Scientist: How does a binder grip a patch crowded with carboxylates, where covering the few hydrophobic side chains risks stripping water from charged neighbours? The target is a carrier domain-containing protein from Pseudomonadota, and the binder is a nanobody.

Target sequence: MSARELWLKQALSELLEVDAAQISVTQTFAEQGVDSLIGLRLTRKLEDALGVEVDLEWLFDHPSIHALAQFLDSRFGALDATPSRMDHQRRIDA

Starting nanobody: EVQLVESGGGVVQPGGSLRLSCVASRIILGLVIVAWYRQTPGNQRDWLATISRSGGTMYADSVKGRFTVSRDNAKNTVYLQMNSLRPEDTALYYCRDLKNGYWGQGTLVTVSS

A model of the two together, with the target as the first chain:
């Protein structure tokens, strides 16, 4: 599991109020109960972490943690293997 | 002890309708995320629909427009209204509490002429 996937898993665990062990990185956001409200809150957490505007449509185009993590890594560079959070100190411009 | 109990399954002709119920003991279903799944012999359980705590609903493409998930908090019950049923909808149907991971025991739906 990539560092980006782990970050997203923990973020959804907080937003859904569900133990991280119950969060799947491959099942869709919709299956797991991510409605429009939770989706918007996730984009806000990403905006705070990345320091850039995040489009809600990214969640529709990449509808699982795995797919979204791949997109984010392709656009912003992969997080390193250190146990760190996504933050704008670690941003890699594409 | 926590139990989820599905009911409302039965035999129906193609094009017919059924309403399934999911009732819980010792869990308030309005405070959790509830999903419906179905399973045929030898296959994994397939996701059908989810209702969030706020009442938002999501559907798998295979059932969108035919199935509707809803909740009645006064009765501590989640429903799955199934319309325009087809033979491929024949399966054992489960509700699941996604917050705590609990499964019901299932209710059988058979769609046959």

Colleague: All the structures and outcomes here are computed predictions, untested by experiment. Numbering runs sequentially along each chain, without an antibody scheme. Every change is made in the binder, starting from the best version so far, the working design.

Scientist: Take glycine 56 to aspartate in CDR2, with leucine 98 to tyrosine and lysine 99 to tyrosine in CDR3. Gly56 grazes target Asp35, while Leu98 and Lys99 rest on target Gln32 and Val18. Does this design bind more tightly?

Colleague: No, predicted binding is far weaker. No reliable pose emerges. An aspartate beside target Asp35 may be repelled, but the tyrosines could also be responsible.

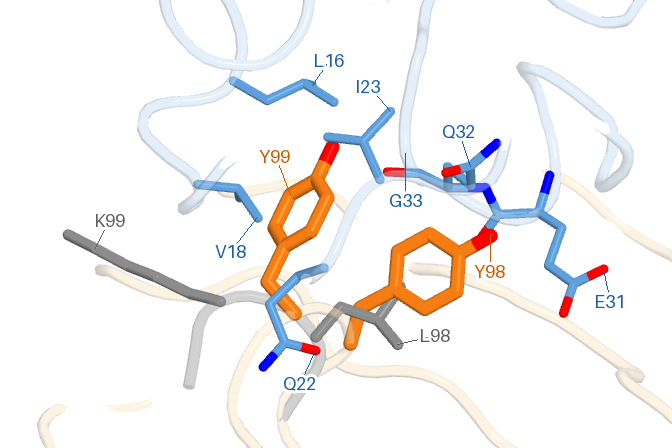
Leucine 98 and lysine 99 to tyrosine, overlaid on the earlier pose near target Val18 and Gln32, with old side chains gray, new ones orange and target residues blue. Throughout, dashed lines are the polar contacts of just the one model drawn; a bond that most other predictions lack is treated as absent in the text.

Scientist: Try arginine 53 to tyrosine, leucine 98 to phenylalanine and lysine 99 to arginine. Arg53 lies against target Glu17 in a salt bridge; the others meet target Gln32 and Val18. Enhancing, neutral or detrimental?

Colleague: Strongly detrimental, as modelled. The binder has no convincing placement. Losing the salt bridge is a plausible cause, though the changes cannot be separated.

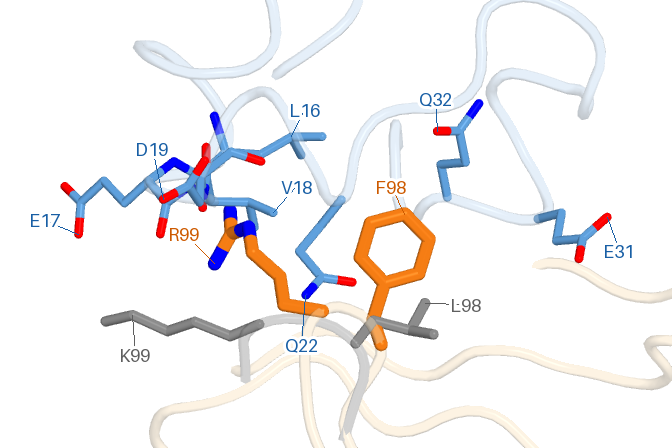
Leucine 98 to phenylalanine and lysine 99 to arginine, overlaid on the earlier pose near target Val18 and Gln32.

Scientist: Consider isoleucine 33 to valine, arginine 53 to lysine and glycine 101 to arginine. Ile33, in CDR1, touches target Leu16, Arg53 pairs with target Glu17, and Gly101 skims target Gln22. How would the interaction change?

Colleague: It would be expected to weaken greatly, leaving no trustworthy pose. Two changes are conservative, but side-chain reach may matter, or position 101 may lack room.

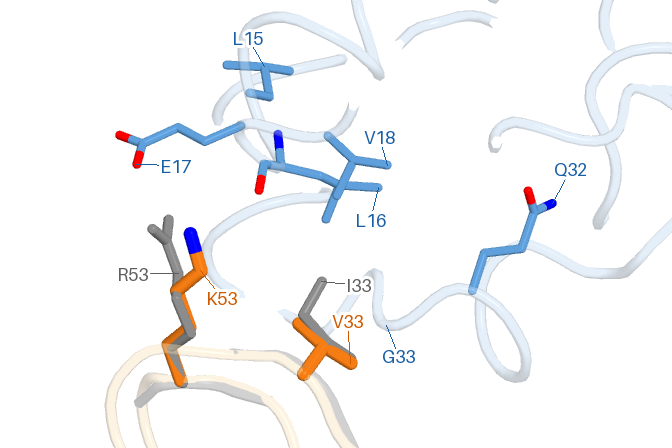
Isoleucine 33 to valine and arginine 53 to lysine, overlaid on the earlier pose near target Leu16 and Glu17.

Scientist: What does isoleucine 33 to proline alone do to affinity, given that contact with target Leu16?

Colleague: It lowers predicted affinity sharply. With no dependable pose, I can only suggest that this sequence cannot compensate for losing isoleucine's packing. The starting nanobody remains the working design.

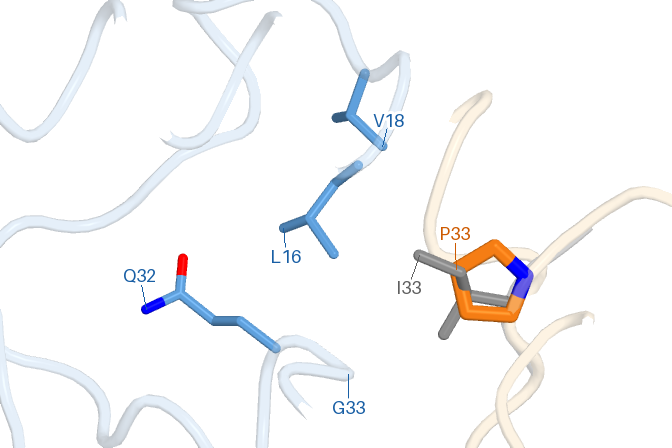
Isoleucine 33 to proline, overlaid on the earlier pose near target Leu16 and Val18.

Scientist: Now glycine 56 to alanine, lysine 99 to arginine and asparagine 100 to arginine. Lys99 leans on target Val18, while Gly56 and Asn100 just brush target Asp35 and Gln22. A gain or a loss, in your view?

Colleague: Seemingly a gain in predicted binding, and this becomes the working design. Ala56 settles against target Asp35, Arg99 forms a backbone-to-backbone hydrogen bond with target Asp19, and Arg100 grazes target Asp19 and Gln22. Binder Ile33 also picks up target Gly33, while binder Met58 leaves target Asp35. Extra positive charge may suit this acidic patch, but no single change can take the credit.

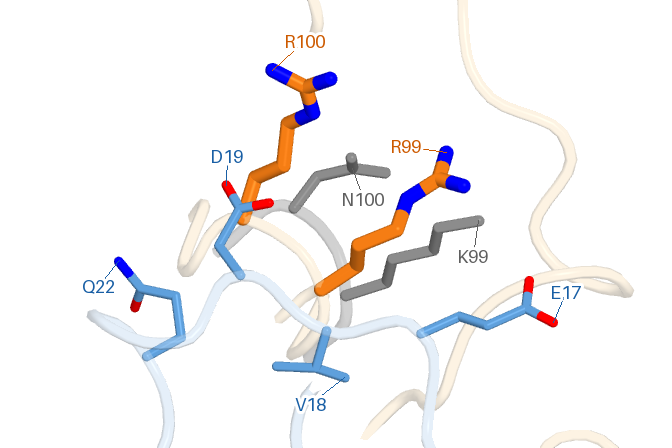
Lysine 99 and asparagine 100 to arginine, beside target Val18, Asp19 and Gln22.

Scientist: On that background, take isoleucine 33 to proline. Ile33 now contacts target Leu16 and Gly33. Is binding tighter than in the working design?

Colleague: Yes, it is predicted to be tighter, and proline stays. Pro33 sits against target Val18, while binder Arg53 loses its packing with target Glu17 but retains the salt bridge. The same change harms the starting nanobody, so its value depends on context. Perhaps the preceding changes seat the binder so that the compact ring can reach a different partner.

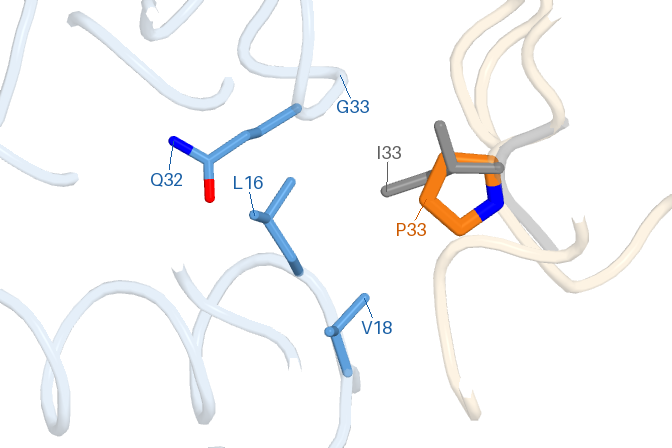
Isoleucine 33 to proline, beside target Leu16, Val18 and Gly33.

Scientist: How would you classify valine 32 to serine, in CDR1? Val32 has no consistent contact with the target.

Colleague: Enhancing, by prediction, and it is carried forward. Ser32 has no consistent contact either, so contacts don't explain the gain. An effect on loop shape or solvation is possible.

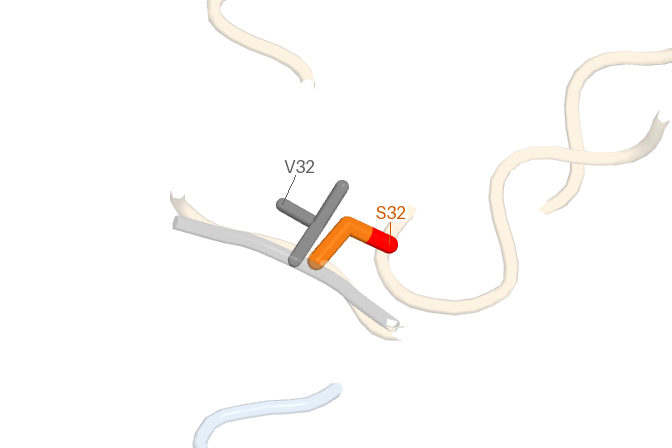
Valine 32 to serine, with no target residue near enough to draw.

Scientist: How would glycine 101 to threonine affect the interaction? Gly101, in CDR3, scarcely reaches target Gln22.

Colleague: It would weaken the modelled interaction severely. No clear pose remains. Glycine may permit a backbone turn or close approach that larger residues obstruct.

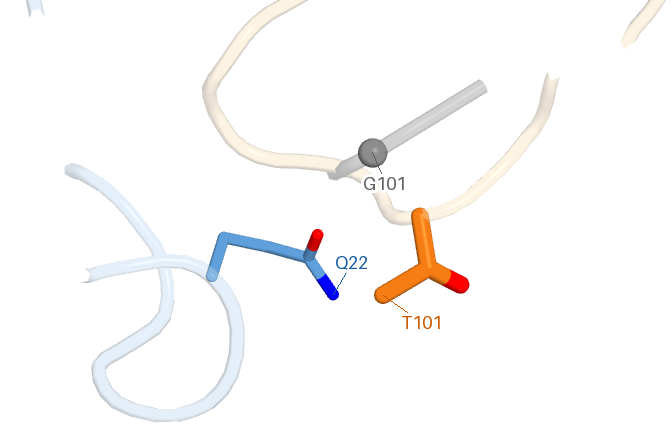
Glycine 101 to threonine, overlaid on the earlier pose near target Gln22.

Scientist: What does arginine 99 to histidine do? In the working design, Arg99 rests on target Val18 and hydrogen-bonds to the backbones of target Glu17 and Asp19.

Colleague: It lowers computed affinity greatly. His99 keeps the hydrogen bonds but loses the packing against target Val18. That suggests arginine's long side chain, and perhaps its charge, supplies something those bonds cannot.

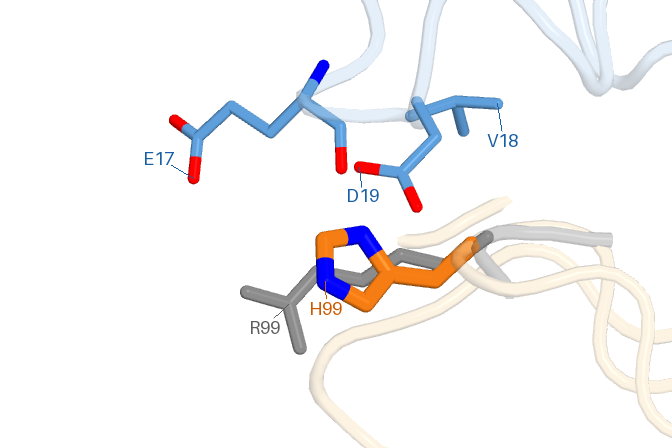
Arginine 99 to histidine, beside target Glu17, Val18 and Asp19.

Scientist: Take alanine 35 to lysine, alanine 56 to histidine and arginine 100 to asparagine. Binder Ala35 skims target Glu31, Ala56 touches target Asp35, and Arg100 now lies against target Asp19 in a salt bridge. Gain or loss?

Colleague: Seemingly a large loss in predicted binding, with no credible placement. Asparagine cannot keep the salt bridge, and replacing both alanines could crowd the interface. Any of these might contribute.

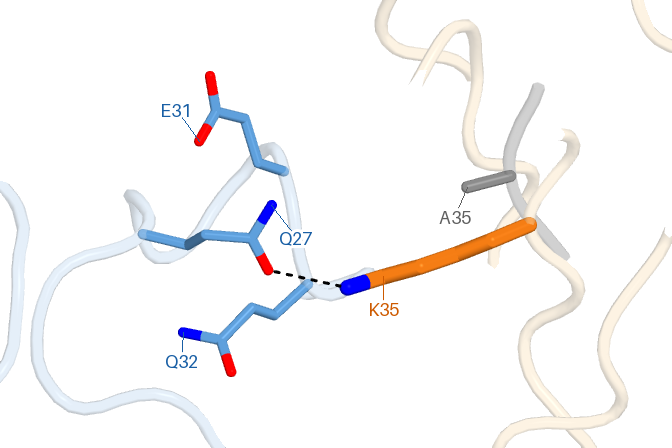
Binder alanine 35 to lysine, near target Gln27, Glu31 and Gln32.

Scientist: Does serine 52 to aspartate tighten binding? Ser52, in CDR2, nestles against target Asp35 and hydrogen-bonds to it.

Colleague: No, binding is expected to be far weaker, and the pose is unresolved. Replacing a hydroxyl donor with a carboxylate probably turns a hydrogen bond into repulsion.

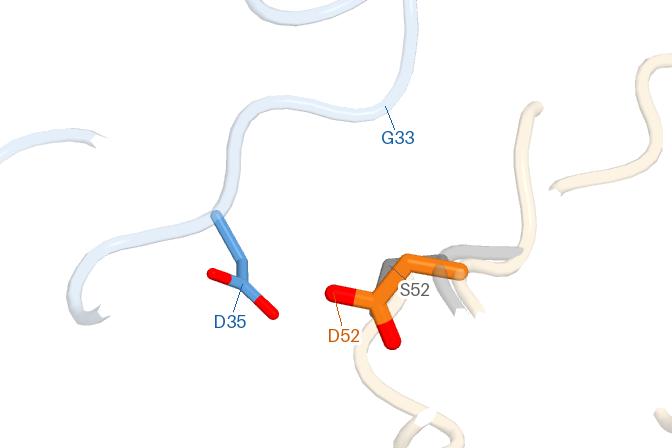
Serine 52 to aspartate, overlaid on the earlier pose near target Gly33 and Asp35.

Scientist: Classify arginine 53 to methionine for me. Arg53 makes the salt bridge with target Glu17.

Colleague: Highly detrimental in the prediction. Met53 merely brushes target Leu16. Methionine is long but uncharged, so the missing salt bridge is the likely cause.

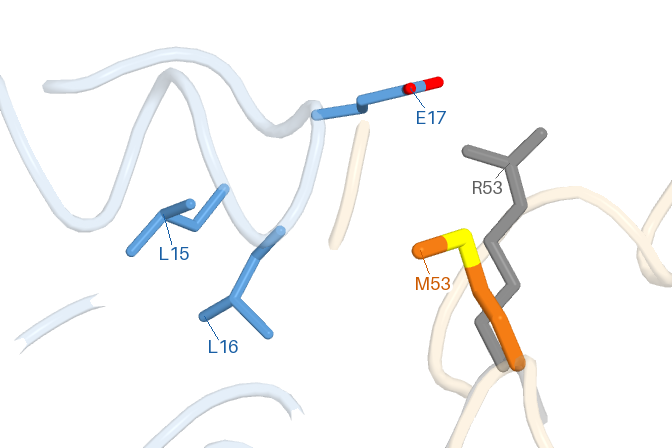
Arginine 53 to methionine, beside target Leu16 and Glu17.

Scientist: How would alanine 56 to glycine alter the interaction? Ala56 rests against target Asp35.

Colleague: It likely wouldn't; predicted binding is about the same, and the working design keeps alanine. Gly56 hardly meets target Asp35, but binder Met58 regains that contact, perhaps compensating. This hints that the earlier triple change owes more to its arginines.

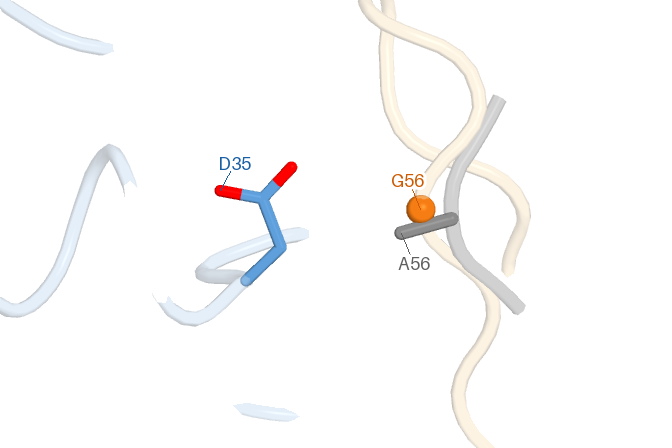
Alanine 56 to glycine, beside target Asp35.

Scientist: Consider threonine 50 to leucine, arginine 100 to leucine and glycine 101 to glutamine. Thr50, in CDR2, touches target Glu31 and hydrogen-bonds to its backbone. Arg100 pairs with target Asp19, and Gly101 grazes target Gln22. What happens to affinity?

Colleague: Computed affinity falls steeply, without a reliable pose. Leucine side chains can supply neither the hydrogen bond nor the salt bridge, though losing glycine could also matter.

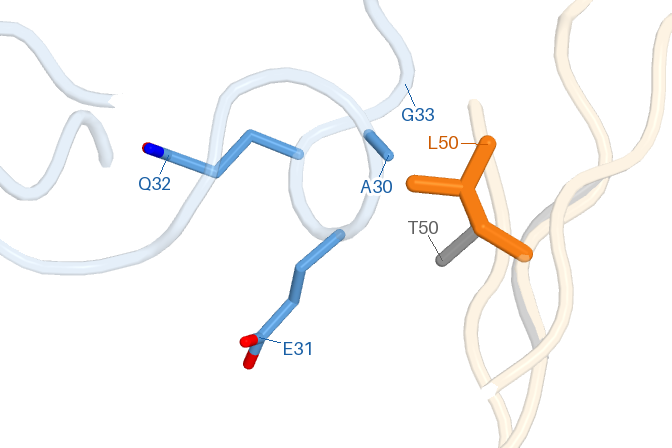
Threonine 50 to leucine, overlaid on the earlier pose near target Glu31 and Gln32.

Scientist: Is arginine 100 to proline a gain or a loss? Arg100 has that salt bridge to target Asp19.

Colleague: Seemingly a heavy loss, as modelled. The binder's placement is uncertain. Proline removes the charge and may also distort CDR3.

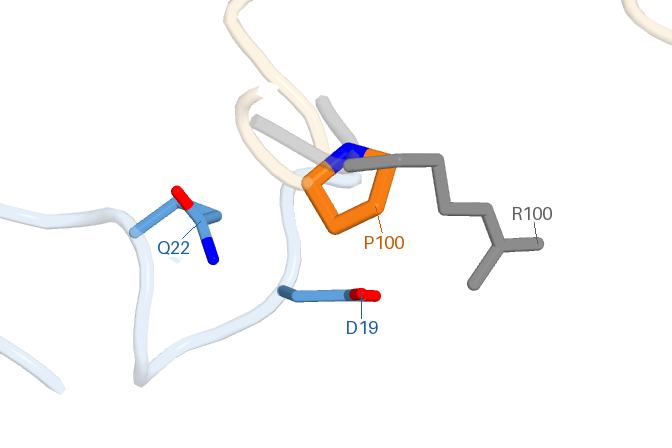
Arginine 100 to proline, overlaid on the earlier pose near target Asp19 and Gln22.

Scientist: And arginine 100 to isoleucine, replacing the same partner of target Asp19? Does that bind more tightly?

Colleague: No, predicted binding is weaker, though less drastically than with proline. Ile100 only skims target Asp19 and Gln22, and binder Arg99 loses its hydrogen bond to the backbone of target Glu17. The salt bridge may therefore help position the neighbouring residue too.

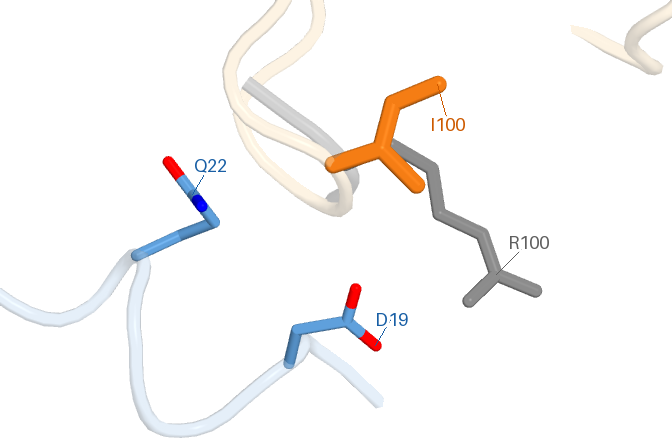
Arginine 100 to isoleucine, beside target Asp19 and Gln22.

Scientist: Is threonine 50 to arginine enhancing, neutral or detrimental? Thr50 fits against target Glu31 and bonds to its backbone.

Colleague: Severely detrimental to expected affinity, with no convincing pose. Arginine is probably too large for this spot, however attractive its charge looks beside a glutamate.

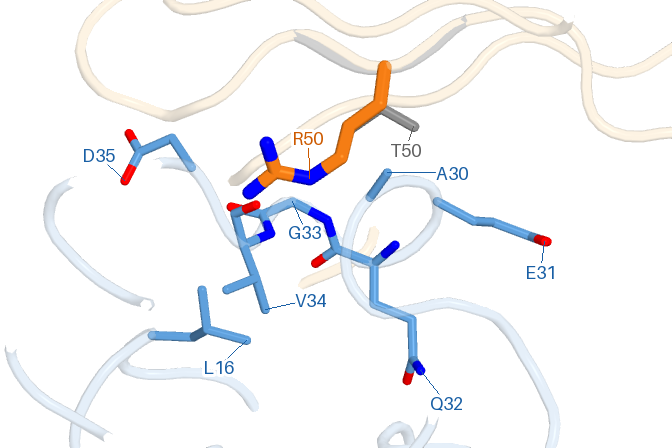
Threonine 50 to arginine, overlaid on the earlier pose near target Glu31, Gln32 and Gly33.

Scientist: How would arginine 99 to tyrosine change things? Arg99 lies along target Val18 and bonds to the backbones of target Glu17 and Asp19.

Colleague: It would weaken predicted binding greatly, and no new contacts can be trusted. As with histidine, a ring seems a poor substitute for a flexible, positively charged chain.

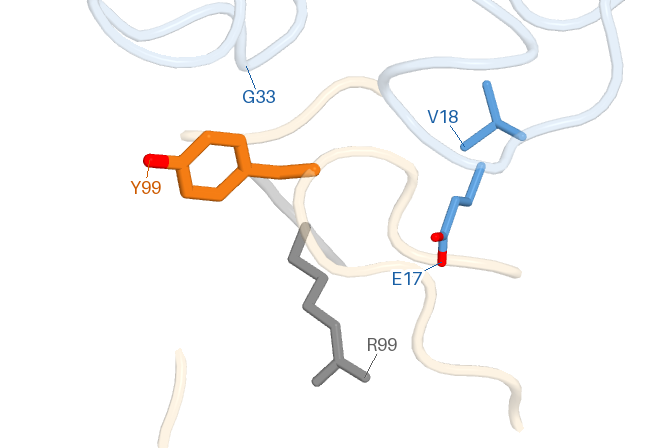
Arginine 99 to tyrosine, with target Glu17, Val18 and Gly33.

Scientist: Which design comes out best overall?

Colleague: The one carrying valine 32 to serine, isoleucine 33 to proline, glycine 56 to alanine, lysine 99 to arginine and asparagine 100 to arginine. It is predicted to bind far better than the starting nanobody, with a confidently modelled interface.

Its sequence: EVQLVESGGGVVQPGGSLRLSCVASRIILGLSPVAWYRQTPGNQRDWLATISRSGATMYADSVKGRFTVSRDNAKNTVYLQMNSLRPEDTALYYCRDLRRGYWGQGTLVTVSS

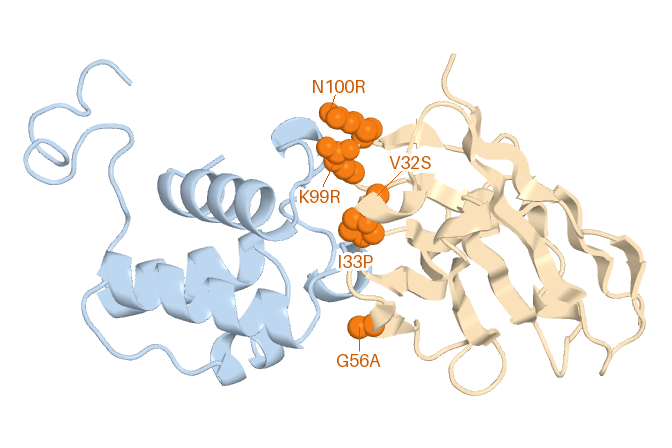
The whole final complex, with the target pale blue, the binder pale orange and side chains that differ from the start as orange spheres.

Scientist: So what does this target want from a binder?

Colleague: The predictions favor arginines at binder positions 53 and 100, pairing with target Glu17 and Asp19, and another at 99, lying along target Val18. They favor small hydroxyl residues at close quarters: binder Thr50 for the backbone of target Glu31, and binder Ser52 for target Asp35. In CDR1, Pro33 helps once the changes at 56, 99 and 100 are present, and Ser32 helps without a steady contact. Position 56 accepts alanine or glycine.

Other binder residues contribute contacts but are never changed alone. Tyr37, Ser54 and Arg96 hydrogen-bond to target Glu31, Asp35 and Gln22, respectively, while binder Trp47, Met58 and Leu98 cover the target's stretch from Ala30 to Gly33.

The predictions argue against a carboxylate at binder position 52, uncharged replacements at 53 or 100, aromatic rings at 99, and added bulk at 50 or 101. Positive charge appears to help where it has room to reach an acidic partner.